The target is a GATA-type domain-containing protein.

Target sequence: MTDALQLDNEKQLLKLYYAGAQIESPNGGFLIVLGIRPNEDGGAAGLLECSVSSLRYRFTIPKATRTERKKVKDVLDAGDDPDCPRHGPGTRLVRAGKNVVCNACGVAYGRA

Starting minibinder sequence: SKRRLIRLIEELFRLYKRELKAYKRAVKKTEEGGLSEEENRRIVETVLRYLTVKNNVERMLKYAIKNLGLKDDPEFRRLRREILRAMQ

Backbone model:
């Protein structure tokens, strides 16, 4: 995968991604999420493509922290439906097999 | 261009319909239980593929309206209506 570029400010990119904001491409237009693939560690890897060119970029979505997993577990133990700790209200966690994952990025927050 | 974006949305929507069928089978398998770790991994991948495509369709519809002014374009309106019906 030699065609994908590394973005300089992944922290800022993640902030925009989680907020649902449009991510400006370094070369004009905006970045389209082509796919997100879960890692074995519970995080995910994302691939982006510029809306006006063939340029592609990759970024890493870190796995859930212990604090985030605990928050999700507490909500589930209370019998409630948790929202994604990172995306916030409006983005639900969903069941995928035995896992509980973010509806938007697929990061694993626990097991059902 | 506007027509290129509409064609891209059509392609994403065809993919969405295919992934929705796989997603529904994955949900049913999850509800049945008894998943091996390999089966679980395949279901997670299926769910994530579906979610990625669904989210892309939604983002492209918003972009078309907000940034390209396609809200009232007849071809786009027909496509958007079809997509929203399918996503209910």
């Amino acid at each position: 995968m030699t065609d994908a570029l590394q973005l300089d400010n992944e922290k800022q990119l993640l902030k925009l991604y989680y907020a649902g904001a449009q991510i400006e491409s370094p070369n004009g237009g905006f970045l389209i999420v082509l796919g997100i693939r879960p890692n074995e560690d519970g995080g995910a890897a994302g691939l982006l493509e510029c809306s006006v060119s063939s340029l592609r970029y990759r970024f890493t979505i870190p796995k859930a922290t212990r604090t985030e997993r605990k928050k999700v577990k507490d909500v589930l133990d209370a019998g409630d439906d948790p929202d994604c700790p990172r995306h916030g209200p409006g983005t639900r966690l969903v069941r995928a097999g035995k896992n509980v994952v973010c509806n938007a990025c697929g990061v694993a927050y626990g097991r059902a | 261009s506007k027509r290129r974006l509409i064609r891209l949305i059509e392609e994403l929507f065809r993919l969405y319909k295919r992934e929705l069928k796989a997603y529904k089978r994955a949900v049913k398998k999850t509800e049945e239980g008894g998943l091996s770790e390999e089966e679980n991994r395949r279901i997670v991948e299926t769910v994530l593929r579906y979610l990625t495509v669904k989210n892309n369709v939604e983002r492209m519809l918003k972009y078309a309206i907000k940034n390209l002014g396609l809200k009232d374009d007849p071809e786009f309106r027909r496509l958007r209506r079809e997509i929203l019906r399918a996503m209910q």

Every structure described here, and every gain, loss or lack of change in binding, is computed rather than measured.

The first mutant carries Leu5→Phe in the binder's first helix, and the swap is predicted to be neutral. Leucine makes no consistent contact with the target, whereas the larger phenylalanine reaches target Ile32. This hydrophobic contact brings no evident advantage, so the starting design is retained.

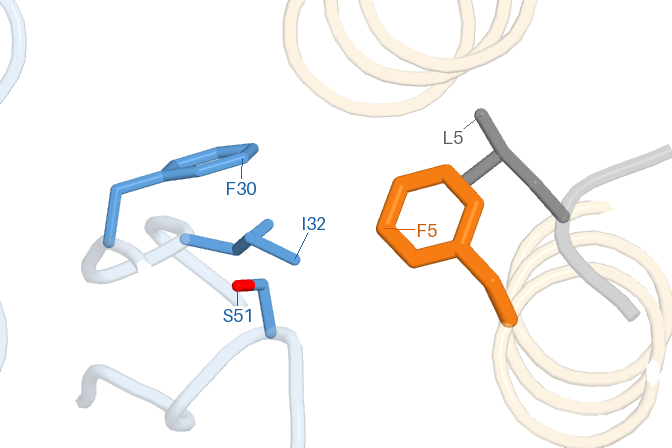
Leu5→Phe, with the old side chain in gray, the new one in orange and target Phe30, Ile32 and Ser51 in blue. Each close-up shows one of several predicted models, with close polar atoms joined by dashes; only those that persist from model to model count as bonds in the text.

With Thr52→Trp, in the second helix, predicted binding is essentially unchanged. Threonine rests against target Gly35, and tryptophan extends that contact to Ile36. This strand seems to have room for a bulky ring without rewarding it, and Thr52 stays.

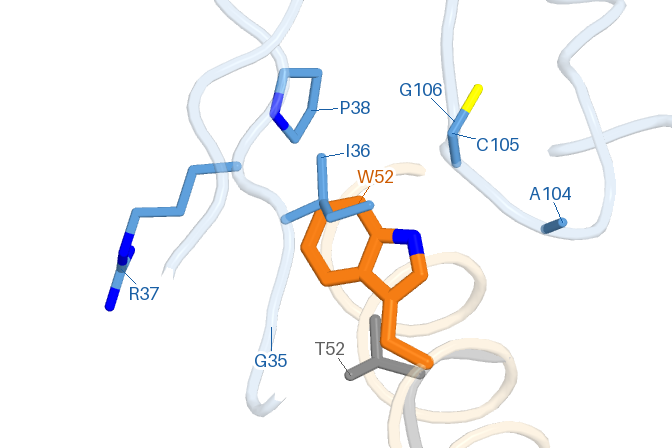
Thr52→Trp, shown with target Gly35, Ile36, Arg37 and Pro38.

Asn56→Leu, one helical turn further on, is also predicted to be neutral. Asparagine only grazes target Val33 and Leu34, and leucine only grazes Ile32 and Val33. With neither side chain well engaged, polarity may matter little here in this pose. The swap is not kept.

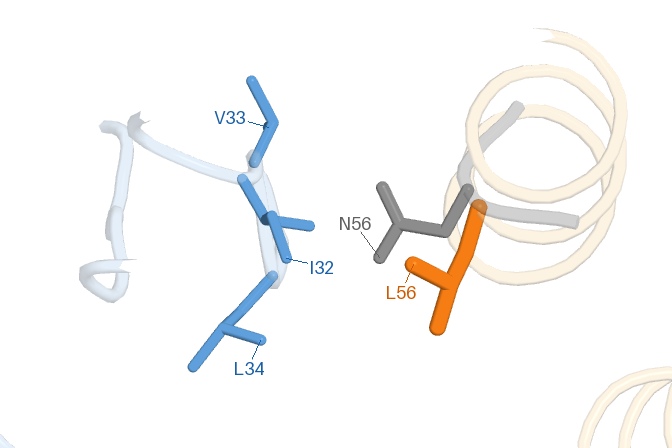
Asn56→Leu beside target Ile32, Val33 and Leu34.

Back in the first helix, Leu12→Gln is predicted to be beneficial. Leucine has no stable partner on the target, while the longer, polar glutamine lightly brushes target Leu34. So faint a contact does not explain the gain, but this mutant becomes the best design so far.

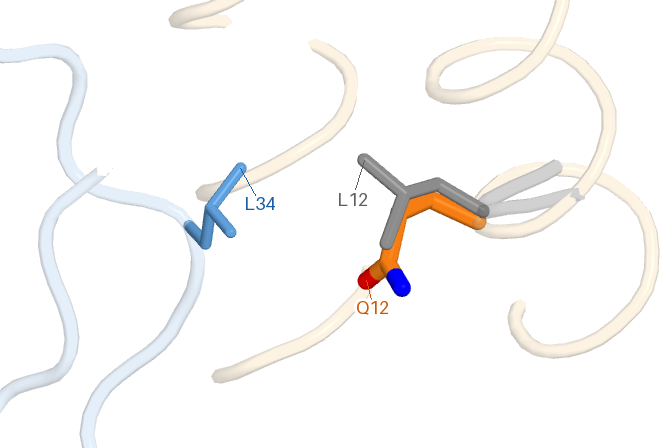
Leu12→Gln near target Leu34, with the old binder laid onto the new pose.

The next mutant has Thr30→Gln, also in the first helix, and its predicted affinity is lower. Thr30 nestles against target Arg95 and Gly97, hydrogen bonding through its own backbone to Arg95 and also to the backbone of Gly97. The mutant cannot be placed reliably on the target. A short side chain probably suits this close approach better than a long, flexible one, and threonine remains.

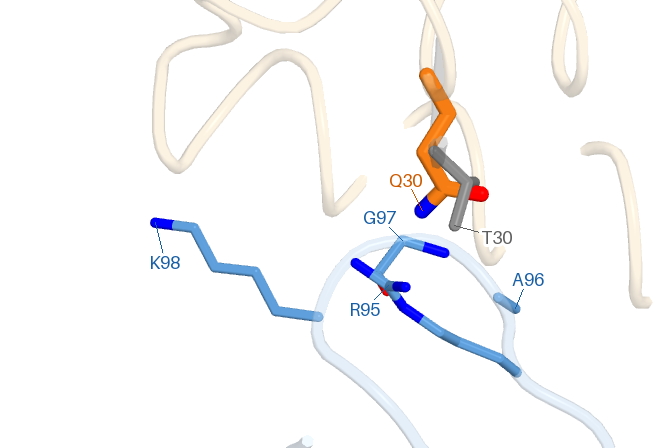
Thr30→Gln laid onto the earlier design's pose, with target Arg95, Ala96, Gly97 and Lys98.

Asn40→Tyr, early in the second helix, is expected to hurt badly. Asparagine lies against target Lys98 and forms hydrogen bonds to that residue's backbone and to Asn99. With tyrosine, no dependable binding arrangement emerges. Its large ring is unlikely to reproduce the bonding geometry of a compact amide, and the swap is dropped.

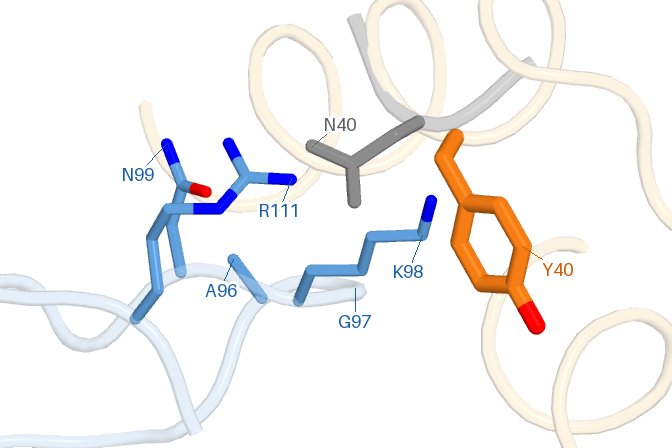
Asn40→Tyr laid onto the earlier design's pose, with target Gly97, Lys98, Asn99 and Arg111.

When Ile43→Leu is made in the same helix, predicted affinity falls. Isoleucine has only marginal contact with target Ala96 and Gly97, and the leucine mutant's pose is uncertain. Those light contacts do not account for the cost of moving a side-chain branch. Ile43 is retained.

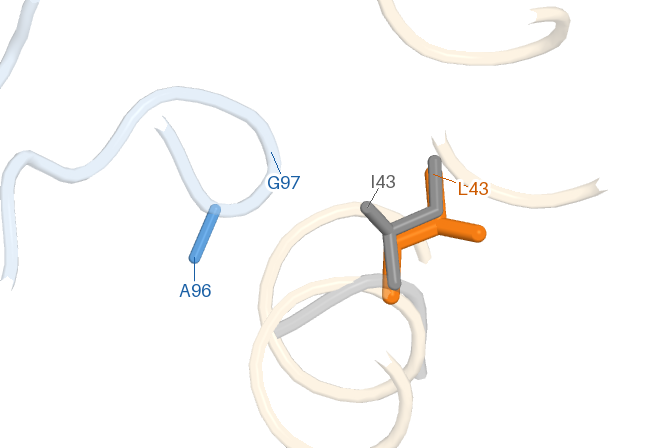
Ile43→Leu next to target Ala96 and Gly97.

Leu5→Phe is tried again, now alongside Gln12, and predicted affinity rises. Where leucine just skims target Ile32, phenylalanine settles against Phe30 and Ser51, and the binder shifts its pose. Binder Leu8, Ile43 and Thr52 gain packing against target Ser51, Ala96 and Val33, respectively. In exchange, binder Arg4 loses a salt bridge to target Glu49, Thr52 loses a hydrogen bond to the target's Ile36 backbone, and Arg59 leaves target Val33.

Pairing two aromatic rings may favor the new arrangement, though the benefit cannot be assigned to one contact. The same swap was neutral before Gln12, which shows how much the surrounding sequence can matter. Phe5 is carried forward.

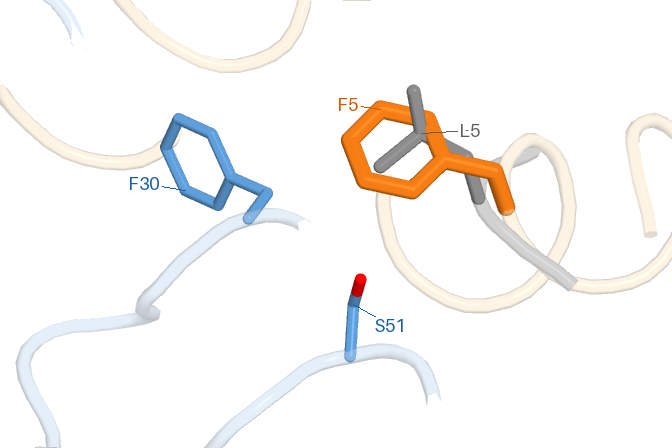
Leu5→Phe with target Phe30 and Ser51, the old binder laid onto the new pose.

In the loop between the binder's first two helices, Leu35→Tyr is expected to help. Both residues touch target Gly97 and use their backbone to hydrogen bond to Lys98. Tyrosine also packs against Lys98, whose long hydrocarbon stem is a plausible surface for a ring. This mutant is now the best design so far.

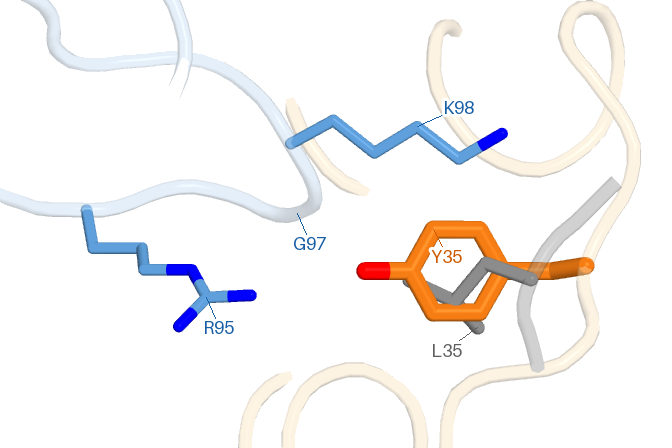
Leu35→Tyr beside target Arg95, Gly97 and Lys98.

Tyr35→Asp, at the same position, leaves predicted binding about the same. Aspartate gives up the packing against target Gly97 and Lys98 but preserves the backbone hydrogen bond, so the ring is evidently not essential. Its negative charge might compensate near the lysine, or this loop position may simply prefer something more polar than leucine. Tyr35 stays.

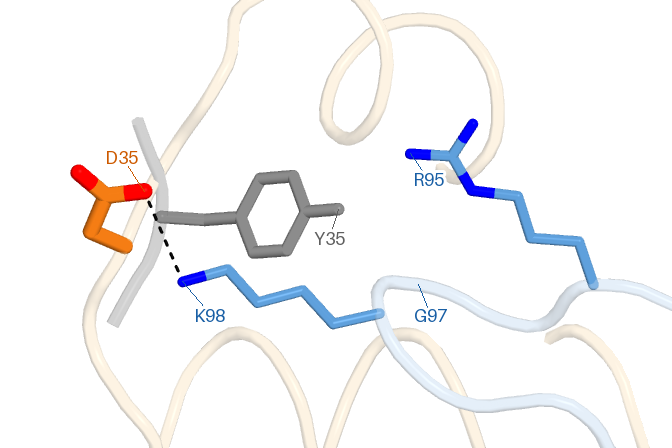
Tyr35→Asp beside target Arg95, Gly97 and Lys98.

Asn56→Val, in the second helix, is predicted to be strongly deleterious. In the best design so far, Asn56 sits against target Val33 and hydrogen bonds to its backbone. Valine contacts Val33 and Leu34, but its side chain cannot form that bond. The pose shifts, taking binder Phe5 from target Phe30 and Ser51 to Ile32 and separating binder Leu8 from Ser51. Binder Arg4 regains its salt bridge to Glu49, and binder Thr52 meets Ile36.

Asparagine is kept. Its hydrogen bond was absent when leucine was tolerated here, which may be why replacing it is now costly.

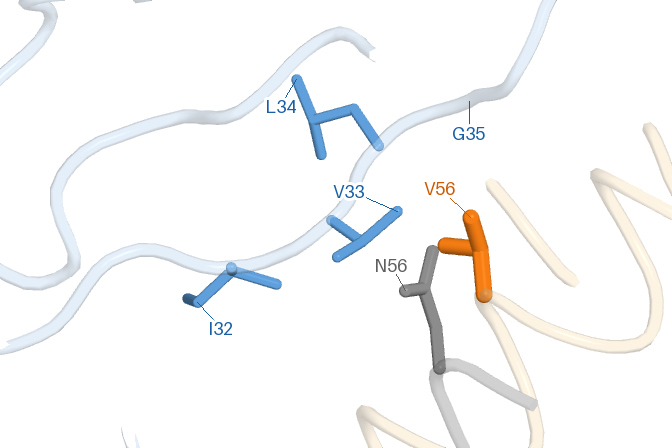
Asn56→Val with target Ile32, Val33, Leu34 and Gly35.

With Arg59→Phe, a turn further along, predicted affinity falls sharply. Arginine leans on target Phe30, while the mutant has no trustworthy pose. An aromatic partner evidently does not guarantee that another ring will fit, and the reach, flexibility or positive charge of arginine may be needed. Arg59 remains.

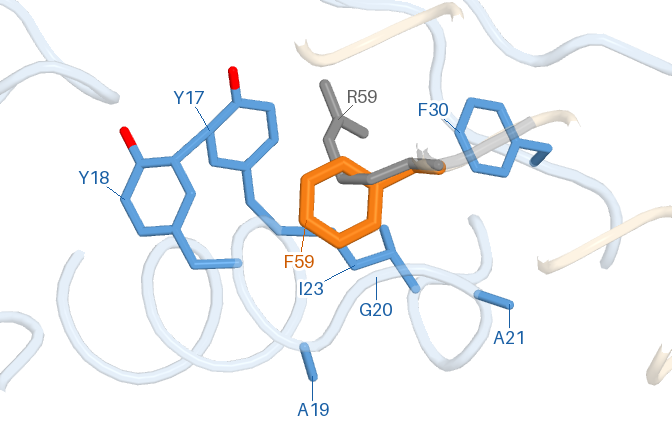
Arg59→Phe laid onto the earlier design's pose, with target residues including Ala21, Ile23 and Phe30.

For the Asn56→Glu mutant, predicted binding is greatly reduced. Glutamate still touches target Val33, but the hydrogen bond to its backbone disappears. Binder Leu8, Thr52 and Arg59 lose their packing against target Ser51, Val33 and Phe30, respectively, although binder Leu48 picks up Val101. Like valine, a charged glutamate has no side-chain hydrogen bond donor, which suggests that this pose depends on asparagine's amide and that polarity alone is not enough. The swap is set aside.

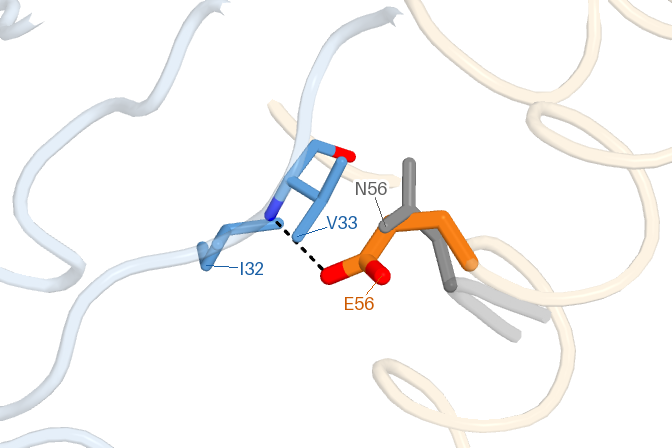
Asn56→Glu next to target Ile32 and Val33.

In the first helix, Phe5→Lys is expected to hurt severely. Lysine maintains contact with target Phe30 but not with Ser51. Elsewhere, binder Leu8 gains contact with Phe30 as binder Arg59 loses it, and binder Tyr63 reaches target Glu24. A flexible, charged chain is probably a poor substitute for a flat hydrophobic ring on this patch, and Phe5 is retained.

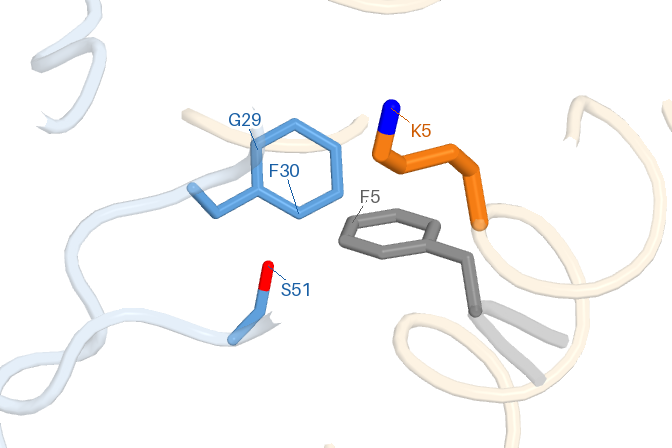
Phe5→Lys with target Gly29, Phe30 and Ser51.

Leu51→Tyr changes the middle of the second helix, and predicted affinity is higher. Leucine packs against target Asn103, and tyrosine holds that contact while also reaching Val94. The longer aromatic side chain appears well suited to spanning a polar residue and a hydrophobic one. This mutant takes over as the best design so far.

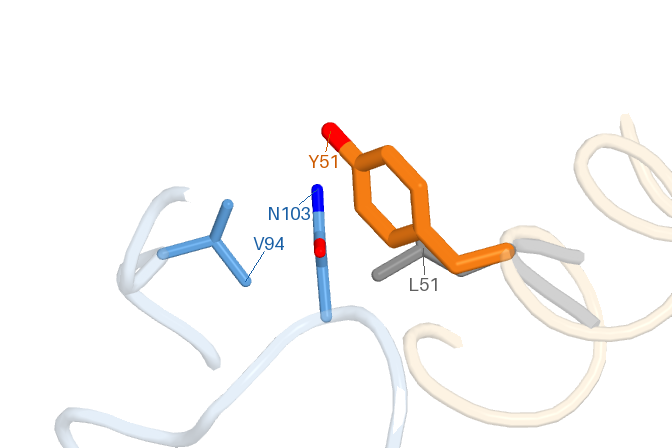
Leu51→Tyr beside target Val94 and Asn103.

Leu48→Phe, one turn earlier, is predicted to be highly deleterious. Leucine fits against target Pro38 and Gly106, whereas phenylalanine keeps Gly106 but trades Pro38 for Cys105. Both side chains are hydrophobic, so shape is the likely issue, with the rigid ring unable to sit where the branched chain does. Leu48 stays.

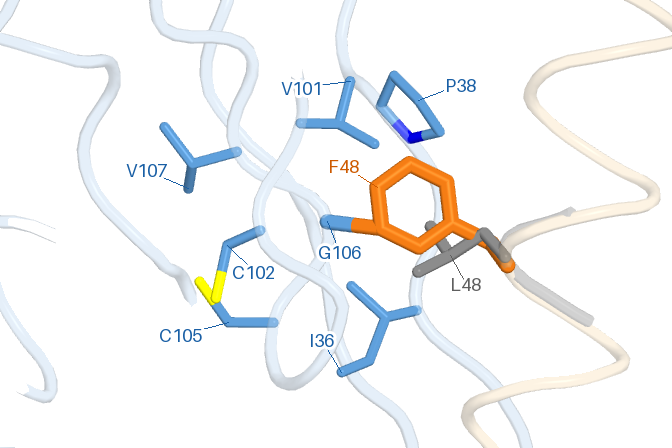
Leu48→Phe among target residues including Pro38, Cys105 and Gly106.

The best design overall combines Leu5→Phe, Leu12→Gln, Leu35→Tyr and Leu51→Tyr. Its predicted binding is greatly improved over the start, and its interface is modelled with confidence.

Final sequence: SKRRFIRLIEEQFRLYKRELKAYKRAVKKTEEGGYSEEENRRIVETVLRYYTVKNNVERMLKYAIKNLGLKDDPEFRRLRREILRAMQ

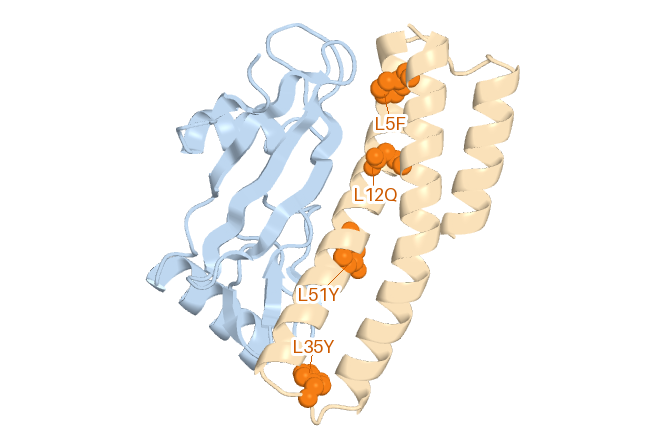
The whole final complex, with the target in pale blue, the binder in pale orange and the side chains that differ from the start as orange spheres.

Taken together, the predictions favor a binder that combines compact hydrogen-bonding residues with carefully fitted hydrophobic ones. Binder Thr30, Asn40 and Asn56 bond to the target backbone at Gly97, Lys98 and Val33, respectively, and are best left short and polar. Aromatic rings are favored at binder position 5, against target Phe30 and Ser51, and at position 51, against Val94 and Asn103. The benefit of Phe5 appears with Gln12 present, although glutamine itself makes little contact. Position 35 bonds through its backbone and accepts tyrosine or aspartate.

The predictions also favor keeping binder Ile43 against target Ala96, Leu48 against Pro38 and Gly106, and Arg59 against Ala21 and Phe30. Other modelled contacts were never varied, including salt bridges from binder Glu37 to target Lys98 and Arg111, a hydrogen bond from binder Asn55 to the Asn103 backbone, and packing by binder Met60 and Tyr63 around Phe30. The swaps to avoid are those that put rings at 40, 48 or 59, lengthen residue 30, move the branch at 43, place lysine at 5, or remove the amide at 56 once it bonds to the target.